The binder covers a largely hydrophobic surface on a caspase family p20 domain-containing protein from Euarchontoglires: the edge of a β-strand and the helices that flank it. All structures and outcomes here are computed predictions rather than measurements, and real binding may differ.

Target sequence: IKSLEPKIIHGSKSVDSGISLDDSYKMDYPEMGLCIIINNKNFHKSTRMTSRSGTDVDAANLRETFINLKYEVRNKNDLTREEIVELMRNVSGEDHSKRRSFVCVLLSHSEEGISFGTNGPVDLKKITRIPRGSLPYPLQLFHQMLSLQ

Starting minibinder, 93 residues: EELEEKLTVLINIPLSEDFSEEEKKEAIELLKEIFKRVFRIRRKSDDDDDEEEVKSMLNKFAAFDPNAIPIITIDSDGNASVYLIPRNDKDKQ

In silico complex, binder last:
Amino acid sequence: IKSLEPKIIHGSKSVDSGISLDDSYKMDYPEMGLCIIINNKNFHKSTRMTSRSGTDVDAANLRETFINLKYEVRNKNDLTREEIVELMRNVSGEDHSKRRSFVCVLLSHSEEGISFGTNGPVDLKKITRIPRGSLPYPLQLFHQMLSLQ
Amino acid sequence: EELEEKLTVLINIPLSEDFSEEEKKEAIELLKEIFKRVFRIRRKSDDDDDEEEVKSMLNKFAAFDPNAIPIITIDSDGNASVYLIPRNDKDKQ
Repeated sequence: IKSLEPKIIHGSKSVDSGISLDDSYKMDYPEMGLCIIINNKNFHKSTRMTSRSGTDVDAANLRETFINLKYEVRNKNDLTREEIVELMRNVSGEDHSKRRSFVCVLLSHSEEGISFGTNGPVDLKKITRIPRGSLPYPLQLFHQMLSLQ
Repeated sequence: EELEEKLTVLINIPLSEDFSEEEKKEAIELLKEIFKRVFRIRRKSDDDDDEEEVKSMLNKFAAFDPNAIPIITIDSDGNASVYLIPRNDKDKQ
């Protein structure tokens, strides 16, 4: 049973001619996608939330983990609720058509359905809707017609 | 007060109705691999015993709507929870 590692050997030819007809190339496969790590350690005093010691180690370990899974990893630190929403909005505007998946890790204080920016709560439901803007399959067109207008 | 320190993972793996059964299986295996690695970061030691817990959590995905986006949270003790967020169910205006 060949788990999941089917392809590996790429002579070198299709060197480039393959690129256009694709099948994805480069290895002829789509990229795994982005992994965004949001590492919130220090919170605004008005929130009364304590600093999260140890989170820097967790963020570093997660970065290495997802790099080893071949993700394009982006680390961010101490984002406010507004910055988190803006980040996800910007990411959703990127071209994800060659990306197999998307991962976002939030290291923060949390409650049911909520994670915290450094200045207050963020509803996870709002964040998950934003990254869908340019999914790699036709649903993107369908989504564009329904949710934007 | 009820605030917890959690590692929250939002994962969007495209599960299209047009995917073959093989492609759907590959997506589920990717979810399994991600969960196992993230779980190990929090639990840090005993690892291979967690395989059964991971399977149990992931079997719940198999019963879920493939158009839902799973959100996995893992608390500081390593306890995991899974929420599903529907893709099209936001504004009832």

The binder's first strand lies along the target's, with E4, K6, T8, L10 and N12 making backbone hydrogen bonds to target S110, S108, L106, C104 and F102, respectively. Its first helix rests against the target helix bearing L62 and F66. Each trial makes substitutions in the working design, the best binder so far, and is compared with it.

## Trial 1: I13 and I34

Changing I to H at position 13 and I to N at position 34 is predicted to be severely damaging, and no reliable complex emerges. Binder I13 only grazes target R100 and S101, whereas I34 lies against target F66. A polar amide beside that aromatic ring is a plausible cause, though the substitutions are not separated.

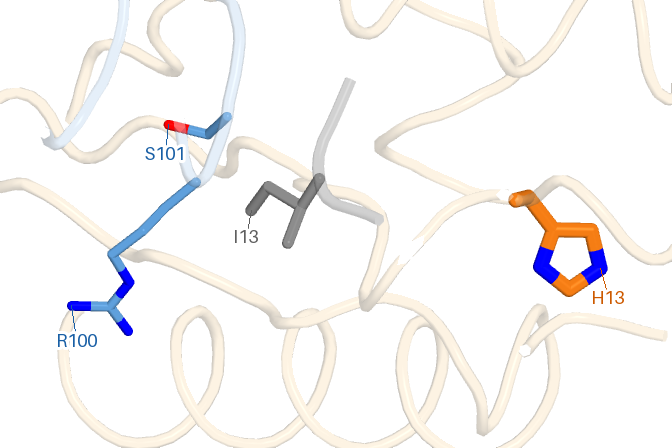
I to H at position 13 near target R100 and S101, with the old side chain gray, the new one orange and target residues blue. In every panel, a dashed line is a polar contact in that particular model; the text follows the consensus of the predictions, so the two can differ.

## Trial 2: L10 and I41

Together, L to I at position 10 and I to V at position 41 outperform in silico, and both are carried forward. Binder I10 keeps its backbone bond to target C104 and its packing with L106, I127 and T128, while V41 still meets target N61 and L62. Isoleucine's β-branching may suit the strand, but the binder also shifts, and no new contact explains the gain.

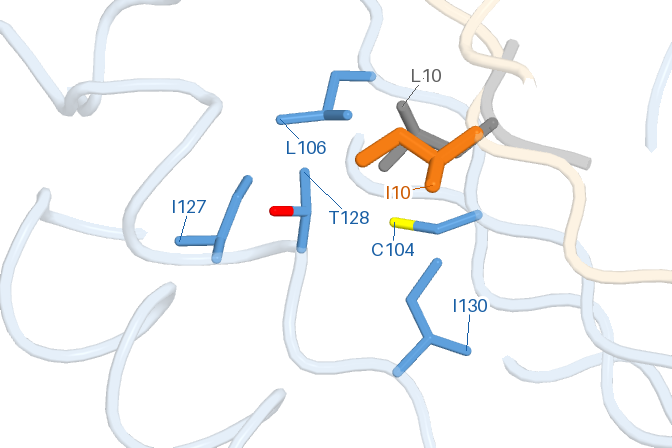
L to I at position 10, among target C104, L106, I127 and T128.

## Trial 3: L3 and I85

The pair L to A at position 3 and I to S at position 85 is predicted to be tolerated, without gain, so the working design stays. Binder A3 still reaches target F116, exchanging H109 for E111, and position 85 only brushes target T128 either way. Neither large side chain seems essential.

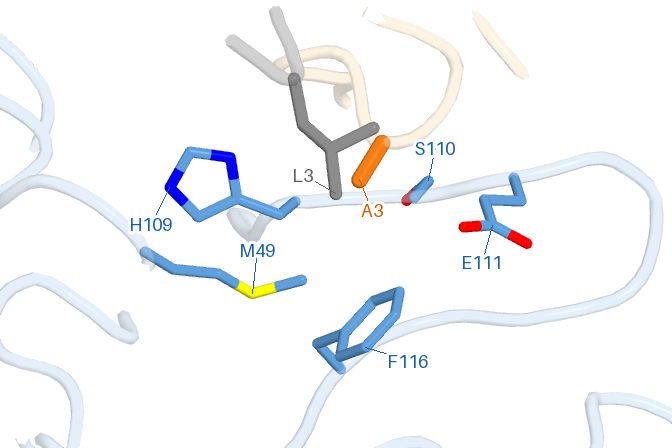
L to A at position 3, beside target H109, E111 and F116.

## Trial 4: E29 and I71

The calculation disfavors E to N at position 29 combined with I to T at position 71. Position 29 has no lasting target contact in either form. Binder I71 skims target T128, and T71 skims both L124 and T128. These contacts explain little; asparagine's poor helix propensity or lost hydrophobicity at 71 might matter.

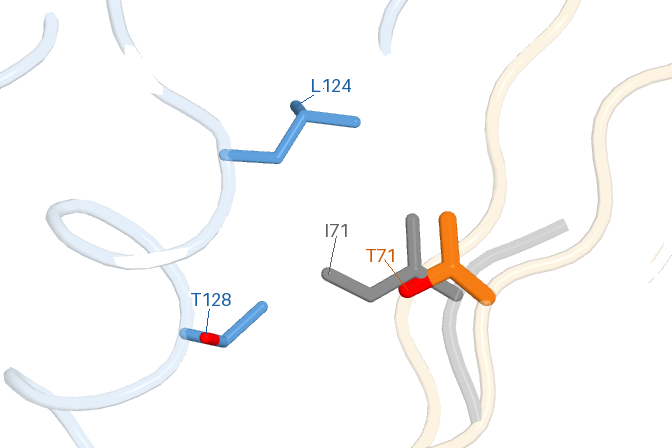
I to T at position 71, near target L124 and T128.

## Trial 5: E2 and I34

Substituting E to V at position 2 and I to M at position 34 is predicted to destabilize the complex greatly, leaving the binder's placement uncertain. Binder E2 has no regular target partner, so suspicion falls on I34 and its contact with target F66. Alongside trial 1, this suggests that shape matters there as well as hydrophobicity.

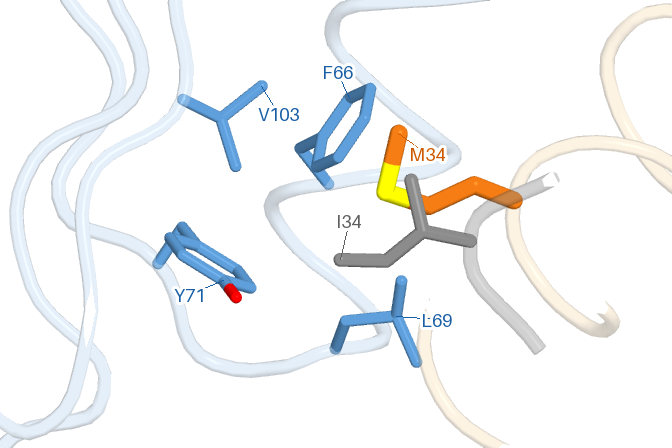
I to M at position 34, with target F66, L69, Y71 and V103.

## Trial 6: I10 and N12

With I to Y at position 10 and N to S at position 12, the design underperforms in silico. Both backbone bonds survive. Binder Y10 gains a hydrogen bond to the backbone of target T128 but leaves L106 and I127 for F102 and C104, while binder S12 no longer reaches target I130. The ring may be too bulky: the binder moves, and its E5 loses a salt bridge to target R52.

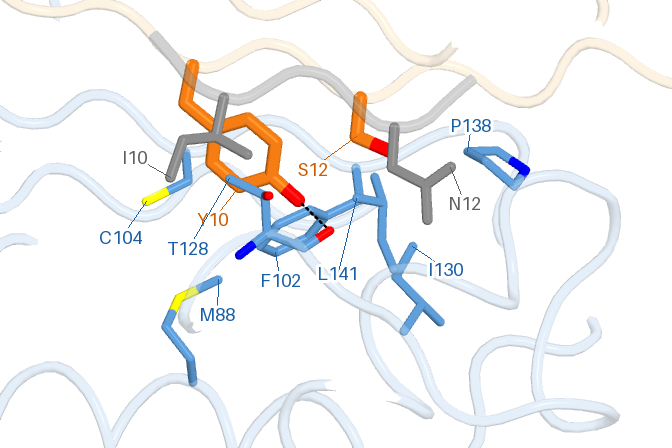
I to Y at position 10 and N to S at position 12, near target F102, C104, T128 and I130.

## Trial 7: E23 and E26

E to T at position 23 with E to N at position 26 is strongly disfavored by the calculation, which cannot settle on a complex. Binder E23 only grazes target L139, but E26 rests on L139 and hydrogen-bonds to target H143. Losing that reach, or weakening the helix with two poorer helix formers, could be responsible.

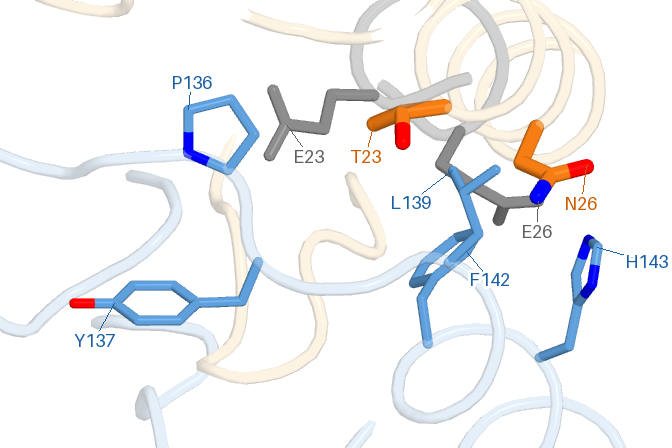
E to T at position 23 and E to N at position 26, near target L139 and H143.

## Trial 8: V9 and N88

Changing V to Y at position 9 and N to E at position 88 is predicted to be highly damaging, with no dependable structure to inspect. In the working design, V9 sits against target V105 and N88 makes a backbone hydrogen bond with target R132. Tyrosine may overcrowd the paired strands.

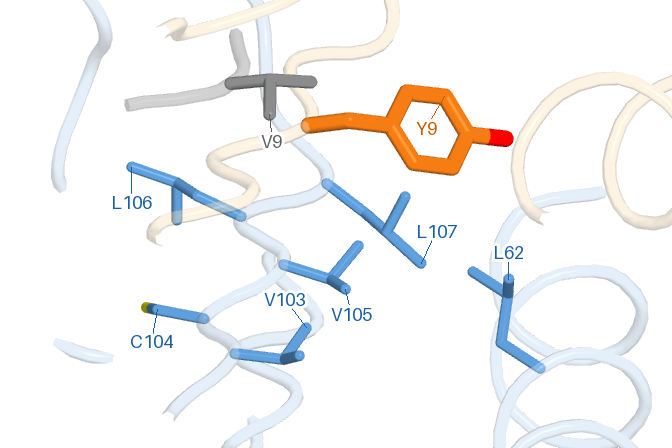
V to Y at position 9, beside target L62, V103 and V105.

## Trial 9: T8 and N12

The variant with T to E at position 8 and N to L at position 12 badly underperforms in silico, and its binding mode is unresolved. Both original residues pair with the target strand; T8 also contacts target L106 and L124, and N12 target I130. Burying a charge between leucines is probably costly, although the other substitution may contribute.

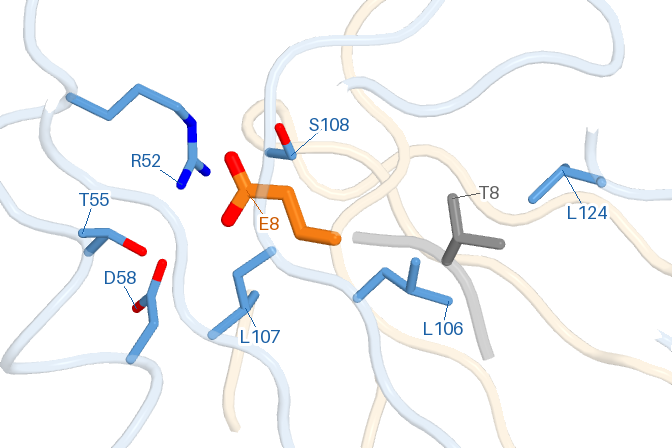
T to E at position 8, near target L106 and L124.

## Trial 10: E26 and L30

Combining E to D at position 26 with L to F at position 30 is predicted to destabilize the complex. The shorter D26 still touches target H143 but loses the hydrogen bond and the contact with target L139. Binder F30 keeps target M32 and F142 and adds Y71, so an extra aromatic contact does not guarantee improvement.

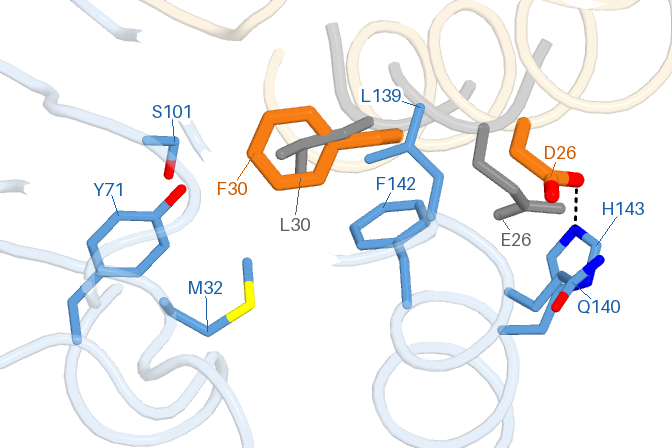
E to D at position 26 and L to F at position 30, with target M32, Y71, F142 and H143.

## Trial 11: L7 and I13

The calculation heavily disfavors L to M at position 7 with I to H at position 13, and cannot place the binder reliably. Binder L7 nestles among target L62, V105 and L107, where flexible methionine may fit less well. However, H13 also appears in trial 1, so I13 may matter despite its light contact with target R100 and S101.

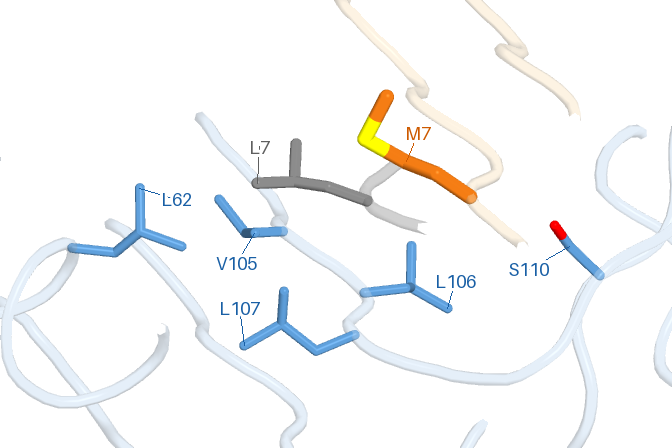
L to M at position 7, among target L62, V105 and L107.

## Trial 12: E1 and E2

E to G at position 1 plus E to K at position 2 is predicted to be advantageous, and both enter the working design. Neither position holds a target contact before or after, so direct contacts offer no explanation. The binder shifts, perhaps reflecting its less acidic terminus.

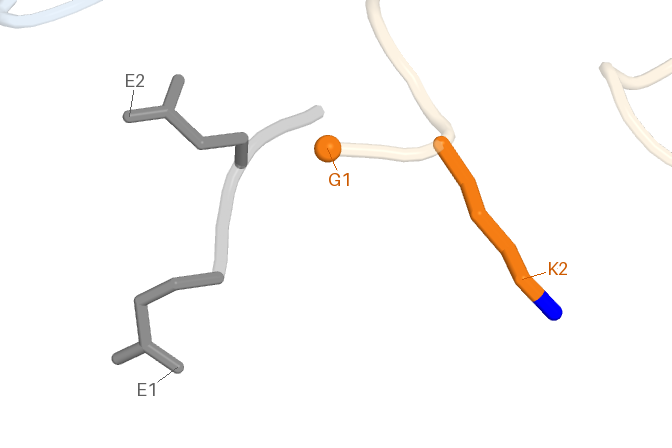
E to G at position 1 and E to K at position 2, with no target residue close enough to draw.

## Trial 13: L7 and D89

Changing L to I at position 7 and D to G at position 89 is predicted to stabilize the complex greatly, and both are kept. Binder I7 retains target L62 and L107 but gives up V105, while position 89 stays without a target partner. Binder R37 and V41 also lose target T65 and N61, respectively. Contacts do not account for the gain; a better strand former at 7 or a freer loop at 89 might.

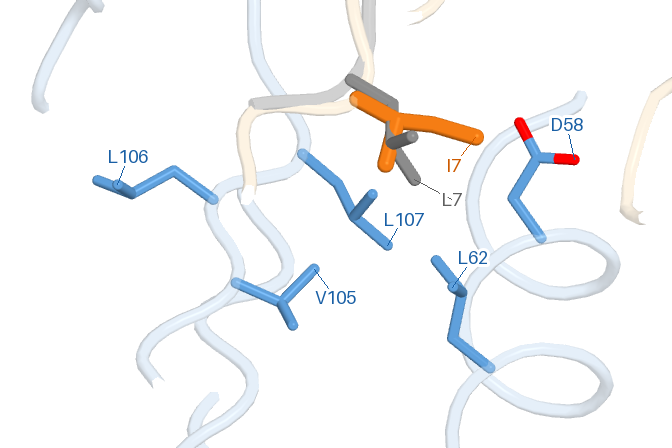
L to I at position 7, beside target L62, V105 and L107.

## Trial 14: E5 and A27

A design carrying E to V at position 5 and A to Q at position 27 underperforms in silico by a wide margin. Binder E5 lies against target H109 and forms a salt bridge with R52; valine meets only target S108. Binder Q27 turns a faint contact with target R100 into a hydrogen bond and adds target M27. The lost charge pair may outweigh these additions.

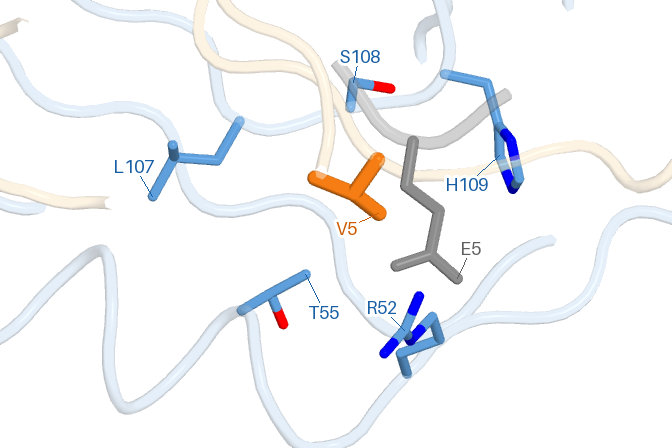
E to V at position 5, near target R52, S108 and H109.

## Trial 15: E26 and V41

E to H at position 26 with V to A at position 41 is predicted to be damaging. In the current working design E26 has no persistent target contact, and histidine gains none. Binder V41 presses on target L62, whereas alanine only skims L62 and T65, suggesting it is too small.

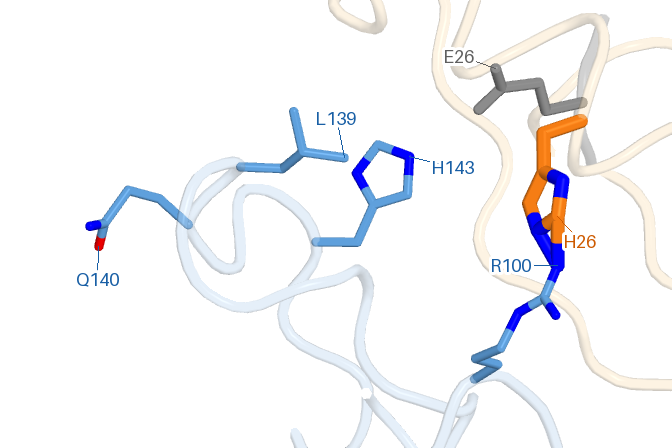
E to H at position 26, with target R100, L139 and H143.

## Trial 16: E4 and I10

Substituting E to D at position 4 and I to K at position 10 is sharply disfavored by the calculation. Both backbone bonds persist, but K10 loses target L106 and I127, and binder T8 loses its packing with target L106 and L124. Lysine's charge likely suits this hydrophobic patch poorly.

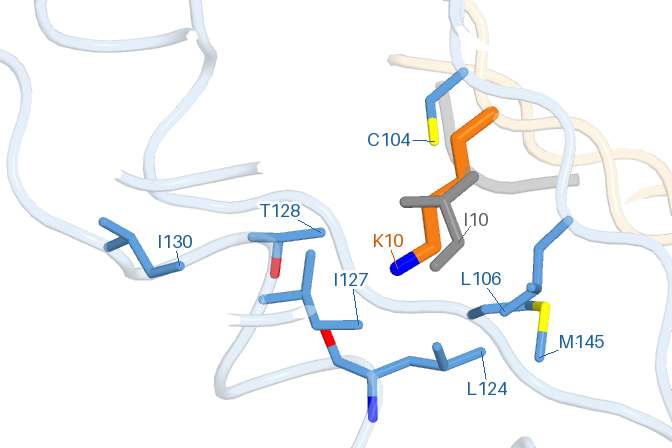
I to K at position 10, among target L106, I127 and T128.

## Trial 17: I11 and E26

I to M at position 11 with E to D at position 26 is predicted to destabilize the complex severely. Binder I11 sits against target V103, while methionine merely brushes F102 and V103. Binder D26 gains target L139 and a hydrogen bond to H143. Looser strand packing may be the cost, though aspartate also forms helices poorly.

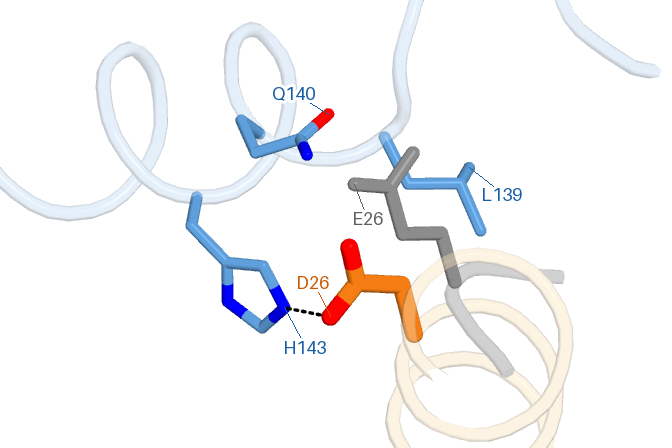
E to D at position 26, near target L139, Q140 and H143.

## What the target wants

The best design comes from trial 13, retains the substitutions of trials 2 and 12, and far outperforms the start in silico, with a confidently predicted interface.

Final sequence: GKLEEKITVIINIPLSEDFSEEEKKEAIELLKEIFKRVFRVRRKSDDDDDEEEVKSMLNKFAAFDPNAIPIITIDSDGNASVYLIPRNGKDKQ

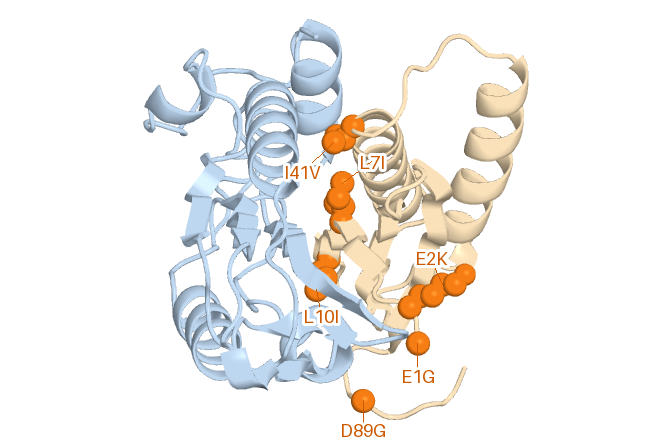
The final complex, with the target pale blue, the binder pale orange and side chains that differ from the start as orange spheres.

Because substitutions come in pairs, preferences at single positions are inferences. The predictions favor a binder strand paired with the target through positions 4, 6, 8, 10 and 12, with β-branched I7, T8, V9, I10 and I11 against the hydrophobic surface. On the binder helix, they favor aliphatic side chains: L30 on target M32, I34 and V38 on target F66, and something larger than alanine at 41 on target L62. Salt bridges join binder E5 to target R52 and binder R42 to target D58.

The predictions argue against charges at binder positions 8 and 10, tyrosine at 9 or 10, methionine at 7, 11 or 34, asparagine at 34, and loss of the acid at 5. They also favor keeping I13 and E26, since every variant replacing either fares worse, even though neither makes a lasting target contact in the final design.